A binder for an exposed sheet faces a mixed chemical problem: it must cover greasy side chains, satisfy backbone hydrogen bonds and accommodate nearby charges. The target here, a sequence from the phosphatidylinositide phosphatase SAC2, presented such a surface to a 70-residue minibinder. All structures and outcomes below were computed, and none was tested experimentally.

Target sequence: LYILFFFLVWLYNNCLDATHKDVDVLLLLSNCAYYVAYYDEEADKVNQYQRLSLEGLEKIEIGPEPTLFGKPKYCCMRLHYKNGEMSGYFHTLRAVTRNPEDDGKDTLQCIAEMLRITKQAMGLDVQVVEKKLEKACELLI

Starting binder: NDDDEDVSLSIEKIGERREGNRLVKTLLLEERDGNEVVRLLLQGYKDINDPDSRIDEFIFAREVSREELQ

Modelled complex:
């Protein structure tokens, strides 16, 4: 078991709480799993993480962020996964970008391809679908 | 979560330096899988001059030994 790739992304949450804080995530990919690791920049460490099997990764969606009003600004990636035997869990992520005209799609497509290729090396596959994402709140750990 | 009984991960900063307009943070990643421990150095970068900046790039780090960390 070893880490193959790592990416910094942001947790996309359109079910806002009162703080509206950005949430940094280190997305780590190993030969059989991926990690959603919540990086606390003030403490300079990961306080919490989830380890998720690639076997349990059911679907990857990439597309414009769900917006109630106005044009979408960012591309998001939604990773659908099983927790135990139960489906319906997901994380929604967007790429860290420096250029305000960059919606992050290329980075997310690269991450999705790495996830897919790594899962294929296990003899499995995962569907990557491009679509406008539906508004939804993720259930965390 | 139900697959992590013998696997654990920790990541924390062990150093930082300024490199022009960028703050470079060095993080130690430890992955434990039973009795096996793998240690990696990660470097993360942030733009000091952007008030909204977070760590925005990681480069592949290298495996390190316990002795090298002393």
């Amino acid at each position: 078991l070893y880490i193959l790739f790592f990416f910094l992304v942001w947790l996309y949450n359109n079910c806002l709480d009162a703080t509206h804080k950005d949430v940094d995530v280190l997305l780590l990919l190993s030969n059989c799993a991926y990690y959603v690791a919540y990086y606390d920049e003030e403490a300079d460490k990961v306080n919490q993480y989830q380890r998720l099997s690639l076997e349990g990764l059911e679907k990857i969606e990439i597309g414009p962020e769900p917006t109630l009003f106005g044009k979408p600004k960012y591309c998001c990636m939604r990773l659908h996964y099983k927790n135990g035997e139960m489906s319906g869990y997901f994380h929604t992520l967007r790429a860290v970008t420096r250029n305000p005209e960059d919606d992050g799609k290329d980075t997310l497509q690269c991450i999705a391809e790495m996830l897919r290729i790594t899962k294929q090396a296990m003899g499995l596959d995962v569907q990557v679908v491009e679509k406008k994402l539906e508004k939804a709140c993720e259930l965390l750990i | 979560n139900d697959d992590d009984e013998d696997v654990s991960l920790s990541i924390e900063k062990i150093g930082e330096r300024r490199e022009g307009n960028r703050l470079v943070k060095t993080l130690l990643l430890e992955e434990r899988d039973g009795n096996e421990v793998v240690r990696l150095l990660l470097q993360g970068y942030k733009d000091i001059n952007d008030p909204d900046s977070r760590i925005d790039e990681f480069i592949f780090a290298r495996e390190v030994s316990r002795e090298e960390l002393q």

The binder's first strand paired with the target's backbone at target Asp44 and Val46, while its other strands laid side chains across the site. From here on, residues belong to the binder unless assigned to the target. Each design was compared with the current lead, initially the starting binder.

The first design was R54N+F58L+F60Y. Arg54, in a loop, lay against target Trp10 and formed salt bridges with target Asp24 and Glu41. On strand 4, Phe58 covered target Phe6, Leu8 and Leu26, and Phe60 met target Phe6. Predicted affinity was lower. Asn54 hydrogen-bonded to target Asp24 without the salt bridges, Leu58 kept the same partners, and Tyr60 only grazed its own. Lost charge pairing and looser packing may both have contributed.

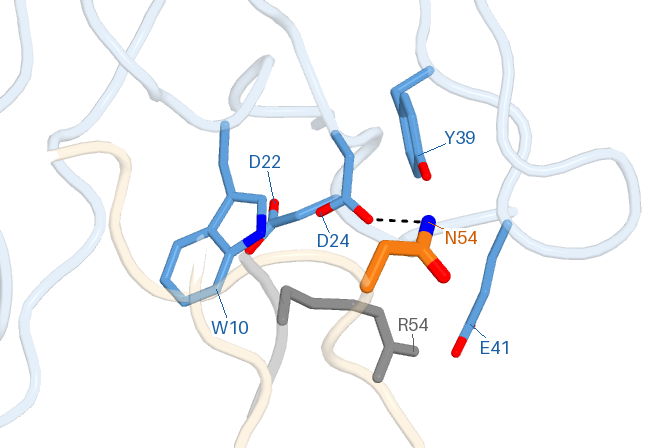
R54N near target Trp10, Asp22, Asp24, Tyr39 and Glu41, with the old side chain gray, the new one orange and target residues blue. Here and below, any dashes link polar atoms that lie close in one sampled model; some don't hold up in repeat predictions, and the text doesn't count them.

D2N neutralized a loop aspartate that had no consistent partner on the target. Predicted affinity was essentially unchanged. Asn2 found no partner either, and the substitution was not kept.

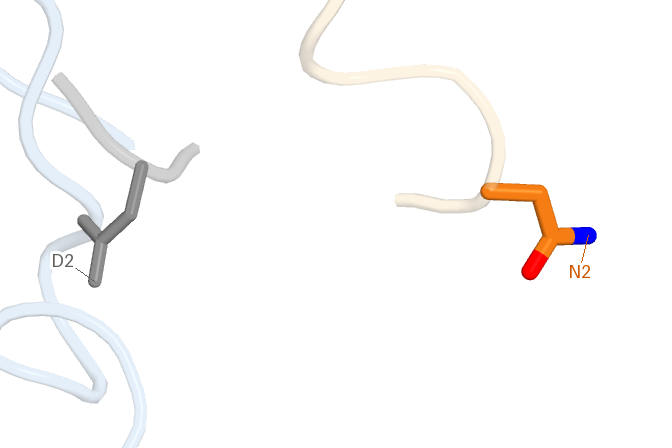
D2N, with the old binder overlaid on the new pose and no target residue near enough to draw.

In D3N+S8T+L27H, the loop residue Asp3 had made no lasting contact, Ser8 on strand 1 brushed target Tyr49, and Leu27 on strand 2 rested on target Tyr39. Predicted affinity was much higher, and this design became the current lead. Asn3 hydrogen-bonded to target Tyr49, while Thr8 remained marginal. His27 both packed against target Tyr39 and hydrogen-bonded to it, and Phe58 now reached that ring too. Histidine plausibly suits a tyrosine because it offers a flat face and a polar edge, although its contribution was not isolated.

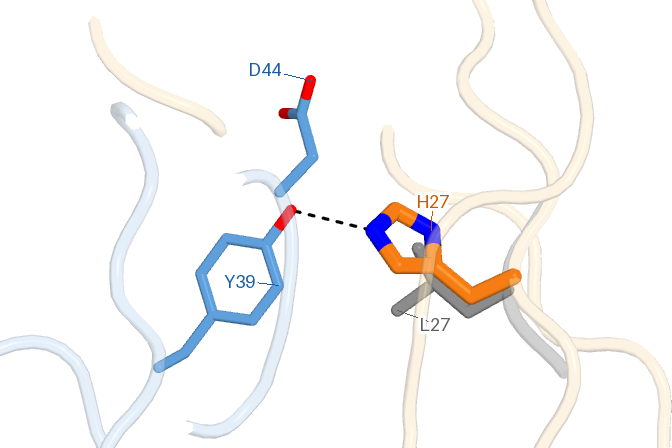
L27H beside target Tyr39 and Asp44.

D4Y+E31F+F58H altered Asp4, which skimmed target Arg51; Glu31, which touched target Ile3 and hydrogen-bonded to target Tyr35; and Phe58, on its hydrophobic patch. Predicted affinity was far lower, and no reliable complex emerged. Phenylalanine cannot supply the glutamate's hydrogen bond, and histidine is polar for that patch, so either could have been costly.

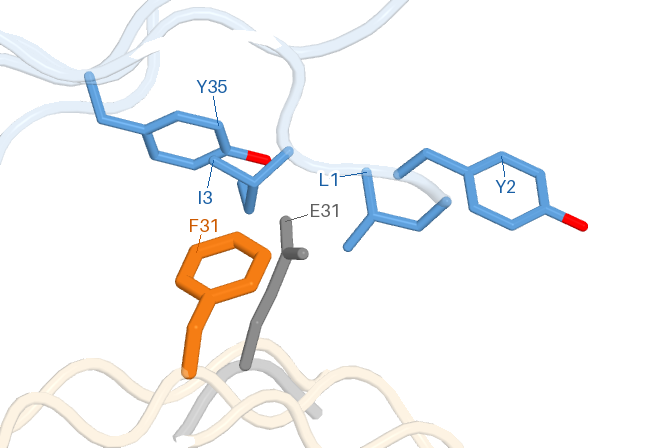
E31F with target Leu1, Tyr2, Ile3 and Tyr35.

G44A added a methyl group on strand 3, where Gly44 had no regular contact with the target. This alone left predicted affinity much lower and the binder's placement uncertain. The contacts did not explain it; perhaps the methyl crowded the interface or disturbed the binder's own fold.

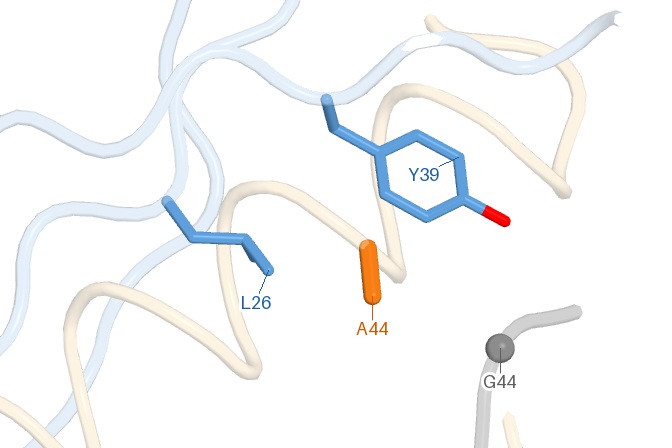
G44A, overlaid on the earlier pose, near target Leu26 and Tyr39.

Next came I11K+D33N+L40V. Ile11 sat on target Leu26 and Val46 and paired with the latter's backbone, Asp33 touched target Leu1, and Leu40 touched target Ile3. The result was a far lower predicted affinity, without a dependable binding mode. A charge among hydrophobic residues on the pairing strand was a likely cause, though the other substitutions could not be excluded.

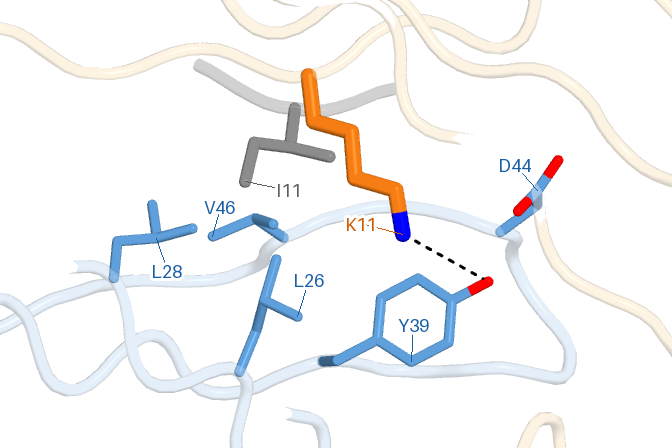
I11K among target Leu26, Leu28, Tyr39, Asp44 and Val46.

D2N was then tried in the current lead, where Asp2 lightly touched target Tyr49, Gln50 and Arg51. Predicted affinity stayed about level. Asn2 made no persistent contact, suggesting that those touches mattered little, and the lead stood.

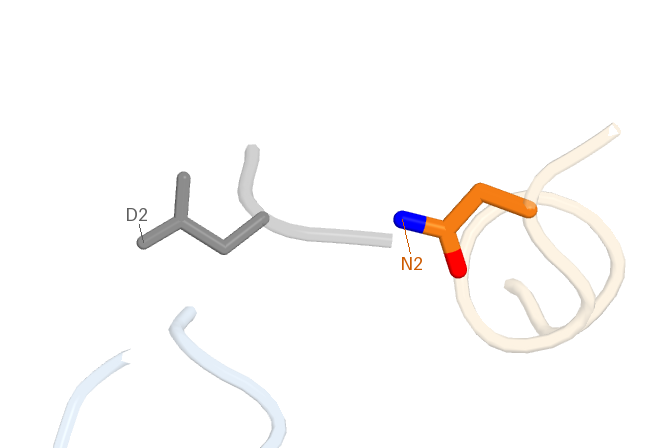
D2N, with the old binder superposed on the new pose and no target residue within drawing range.

N1S+D2V+K13Q changed the same Asp2, along with Asn1, which lay on target Tyr49 and hydrogen-bonded to its backbone, and Lys13, which held target Asp44 by backbone pairing and a salt bridge. Predicted affinity was sharply lower, and the complex could not be modelled with confidence. Glutamine can pair through its backbone but lacks the charge, so the broken salt bridge was one plausible cause.

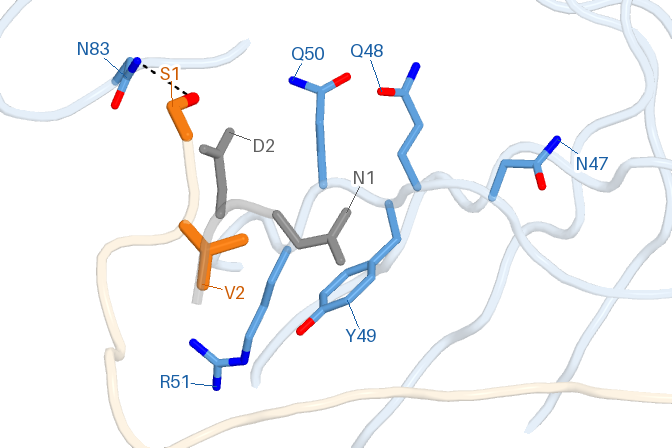
D2V and N1S near target Asn47, Gln48, Tyr49, Gln50 and Arg51.

N3D+I11K+D56F replaced Asn3, hydrogen-bonded to target Tyr49; the hydrophobic Ile11; and Asp56 on strand 4, salt-bridged to target Arg98. Much lower predicted affinity followed, again with no trustworthy placement. The recurrence of I11K strengthened suspicion of it, but losing the acid opposite the arginine may also have hurt.

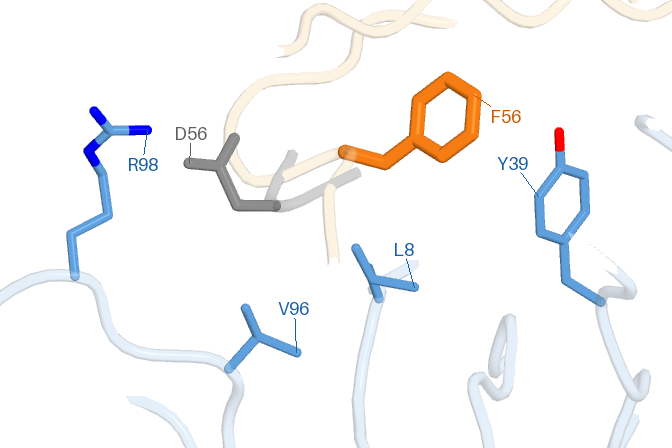
D56F, overlaid on the earlier pose, with target Leu8, Tyr39, Val96 and Arg98.

In E31T+E36W+L42H, Glu31 had been bonded to target Tyr35, Glu36 had grazed target Leu1, and Leu42 on strand 3 had pressed against target Phe6. Predicted affinity was far lower and the arrangement unresolved. Threonine may have been too short to reach the tyrosine, or histidine too polar for the phenylalanine.

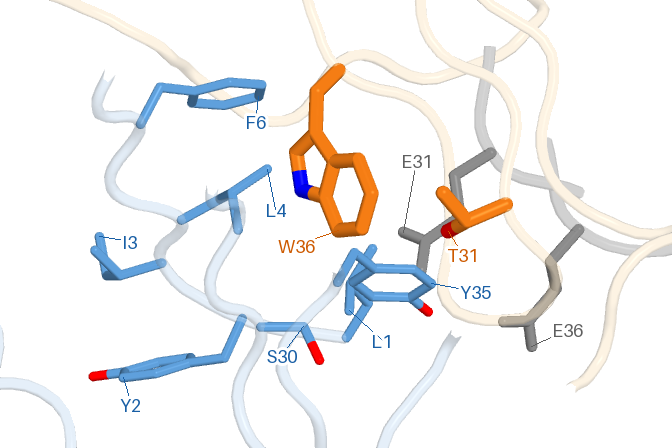
E31T and E36W near target Leu1, Tyr2, Ile3, Phe6 and Tyr35.

L9I+K46E+I55D involved Leu9, nestled against target Leu28, Tyr35 and Tyr49, and two neighbours of target Glu41. Lys46 formed a salt bridge with that glutamate, while Ile55 touched it, bonded to it through the backbone and lay on target Tyr39. This design had much lower predicted affinity and no convincing docked structure. Placing two acids beside a target acid probably caused repulsion, and the effect of Ile9 could not be separated.

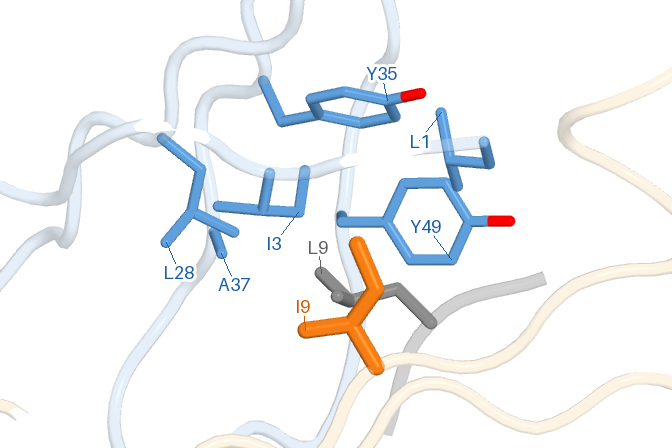
L9I with target Leu1, Ile3, Leu28, Tyr35, Ala37 and Tyr49.

I59R changed a strand 4 residue that scarcely touched target Phe6. Predicted affinity was higher, making this the current lead. Arg59 was just as peripheral, so the contacts gave no explanation. Arginine may simply have suited an exposed position on the binder better.

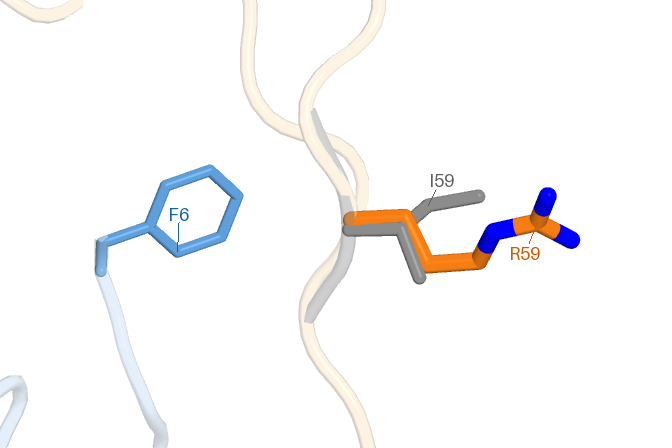
I59R beside target Phe6.

R54N+E57R+R59I reversed that substitution and also replaced Arg54, bonded to target Asp24 and the backbone of target Asp22, and Glu57, salt-bridged to target Arg98. Predicted affinity was considerably lower. Asn54 again traded a salt bridge for a hydrogen bond, Arg57 brought like charge close to target Arg98, and Phe58 lost target Leu8 and Tyr39. Poorer charge matching at both sites likely added to the cost of giving up Arg59.

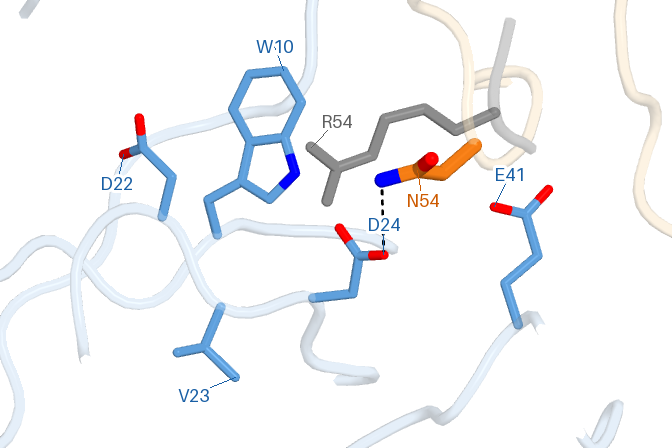
R54N with target Trp10, Asp22, Val23, Asp24 and Glu41.

In D2N+V38L+A61V, neither Asp2 nor Ala61 had a stable target contact, while Val38 on strand 3 touched target Tyr2. With higher predicted affinity, this design took over as the current lead. Leu38 packed against target Leu1 and Ile3, Asn2 brushed target Arg51, and Val61 made no steady contact. Since D2N alone had been neutral, leucine's longer hydrophobic reach was a reasonable explanation, although valine might also have stabilized strand 4.

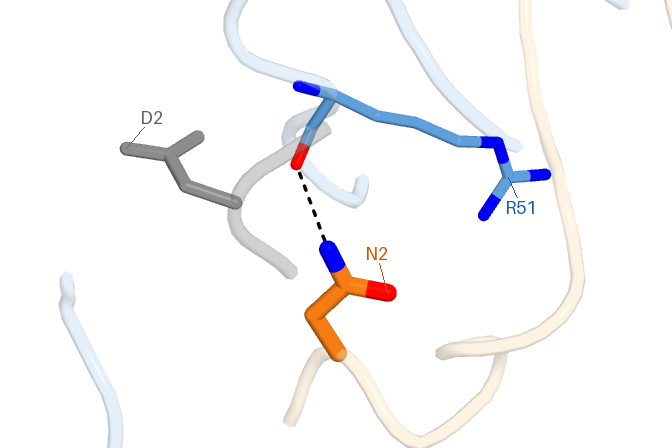
D2N near target Arg51, with the old binder overlaid on the new pose.

L9Q+L40Y+R54Q removed Leu9 from its cluster around target Tyr35, Leu40 from target Ile3, and Arg54 from target Trp10, Asp22 and Asp24. Predicted affinity was far lower, and no credible complex was obtained. Like asparagine, glutamine could not preserve the salt bridge at position 54, which may account for part of the loss.

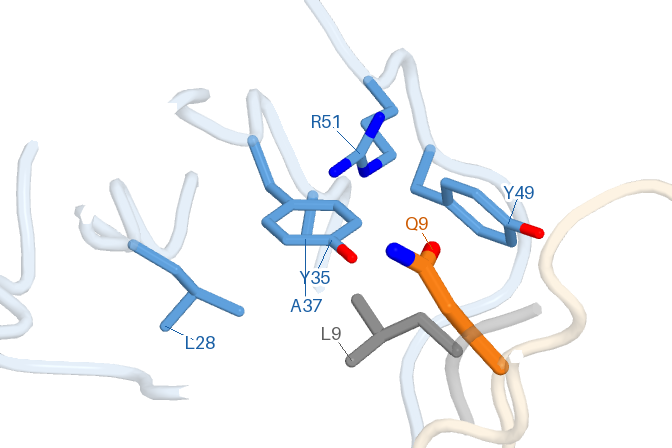
L9Q, overlaid on the earlier pose, with target Leu28, Tyr35, Ala37, Tyr49 and Arg51.

L9K+R22K+L40Y changed the same two leucines, together with Arg22 on strand 2, which lay near the like-charged target Arg98. Predicted affinity hardly moved, and the lead was retained. Lys9 packed against target Ile3, Tyr35 and Tyr49 and kept the backbone bond to the last, its long carbon chain apparently standing in for leucine. Tyr40 hydrogen-bonded to the backbone of target Leu1, and Lys22 remained near the arginine. Because Tyr40 was tolerated here, the preceding loss more probably arose from one or both glutamines.

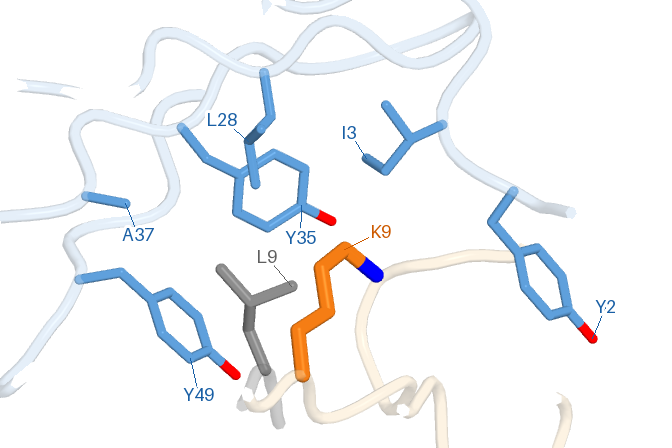
L9K among target Tyr2, Ile3, Leu28, Tyr35, Ala37 and Tyr49.

The best design overall carried D2N+D3N+S8T+L27H+V38L+I59R+A61V. Its interface was modelled with confidence, and its predicted affinity was much higher than that of the starting binder.

Final binder: NNNDEDVTLSIEKIGERREGNRLVKTHLLEERDGNEVLRLLLQGYKDINDPDSRIDEFRFVREVSREELQ

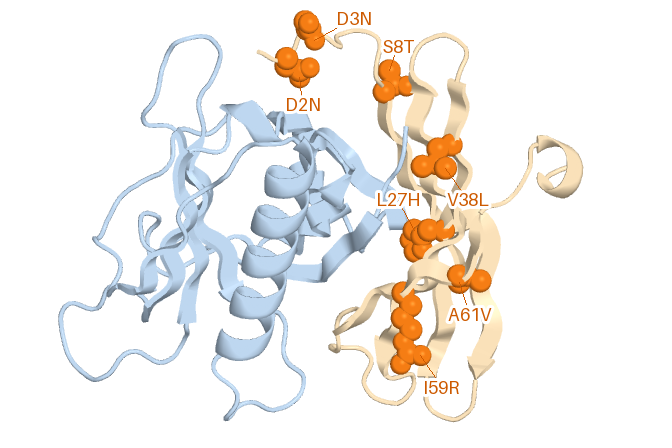
The final complex, with the target pale blue, the binder pale orange and side chains that differ from the start as orange spheres.

For this target, the predictions favor a strand paired at target Asp44 and Val46, with hydrophobic Ile11 against target Leu26 and Val46 and a long carbon chain at position 9. They favor Leu42, Phe58 and Phe60 over the patch around target Phe6, and Leu38 against target Leu1 and Ile3. The target's tyrosines appear to suit partners that both pack and hydrogen-bond, namely His27 for target Tyr39 and Glu31 for target Tyr35.

The favored charges are complementary: Lys13 at target Asp44, Arg54 at target Asp24, and Asp56 and Glu57 at target Arg98. Most of these preferences were inferred from combined substitutions, whereas Gly44 and Arg59 were each supported by a single change. The predictions argue against enlarging Gly44, putting a charge at position 11, neutralizing position 54, or placing acids beside target Glu41 or a base at position 57.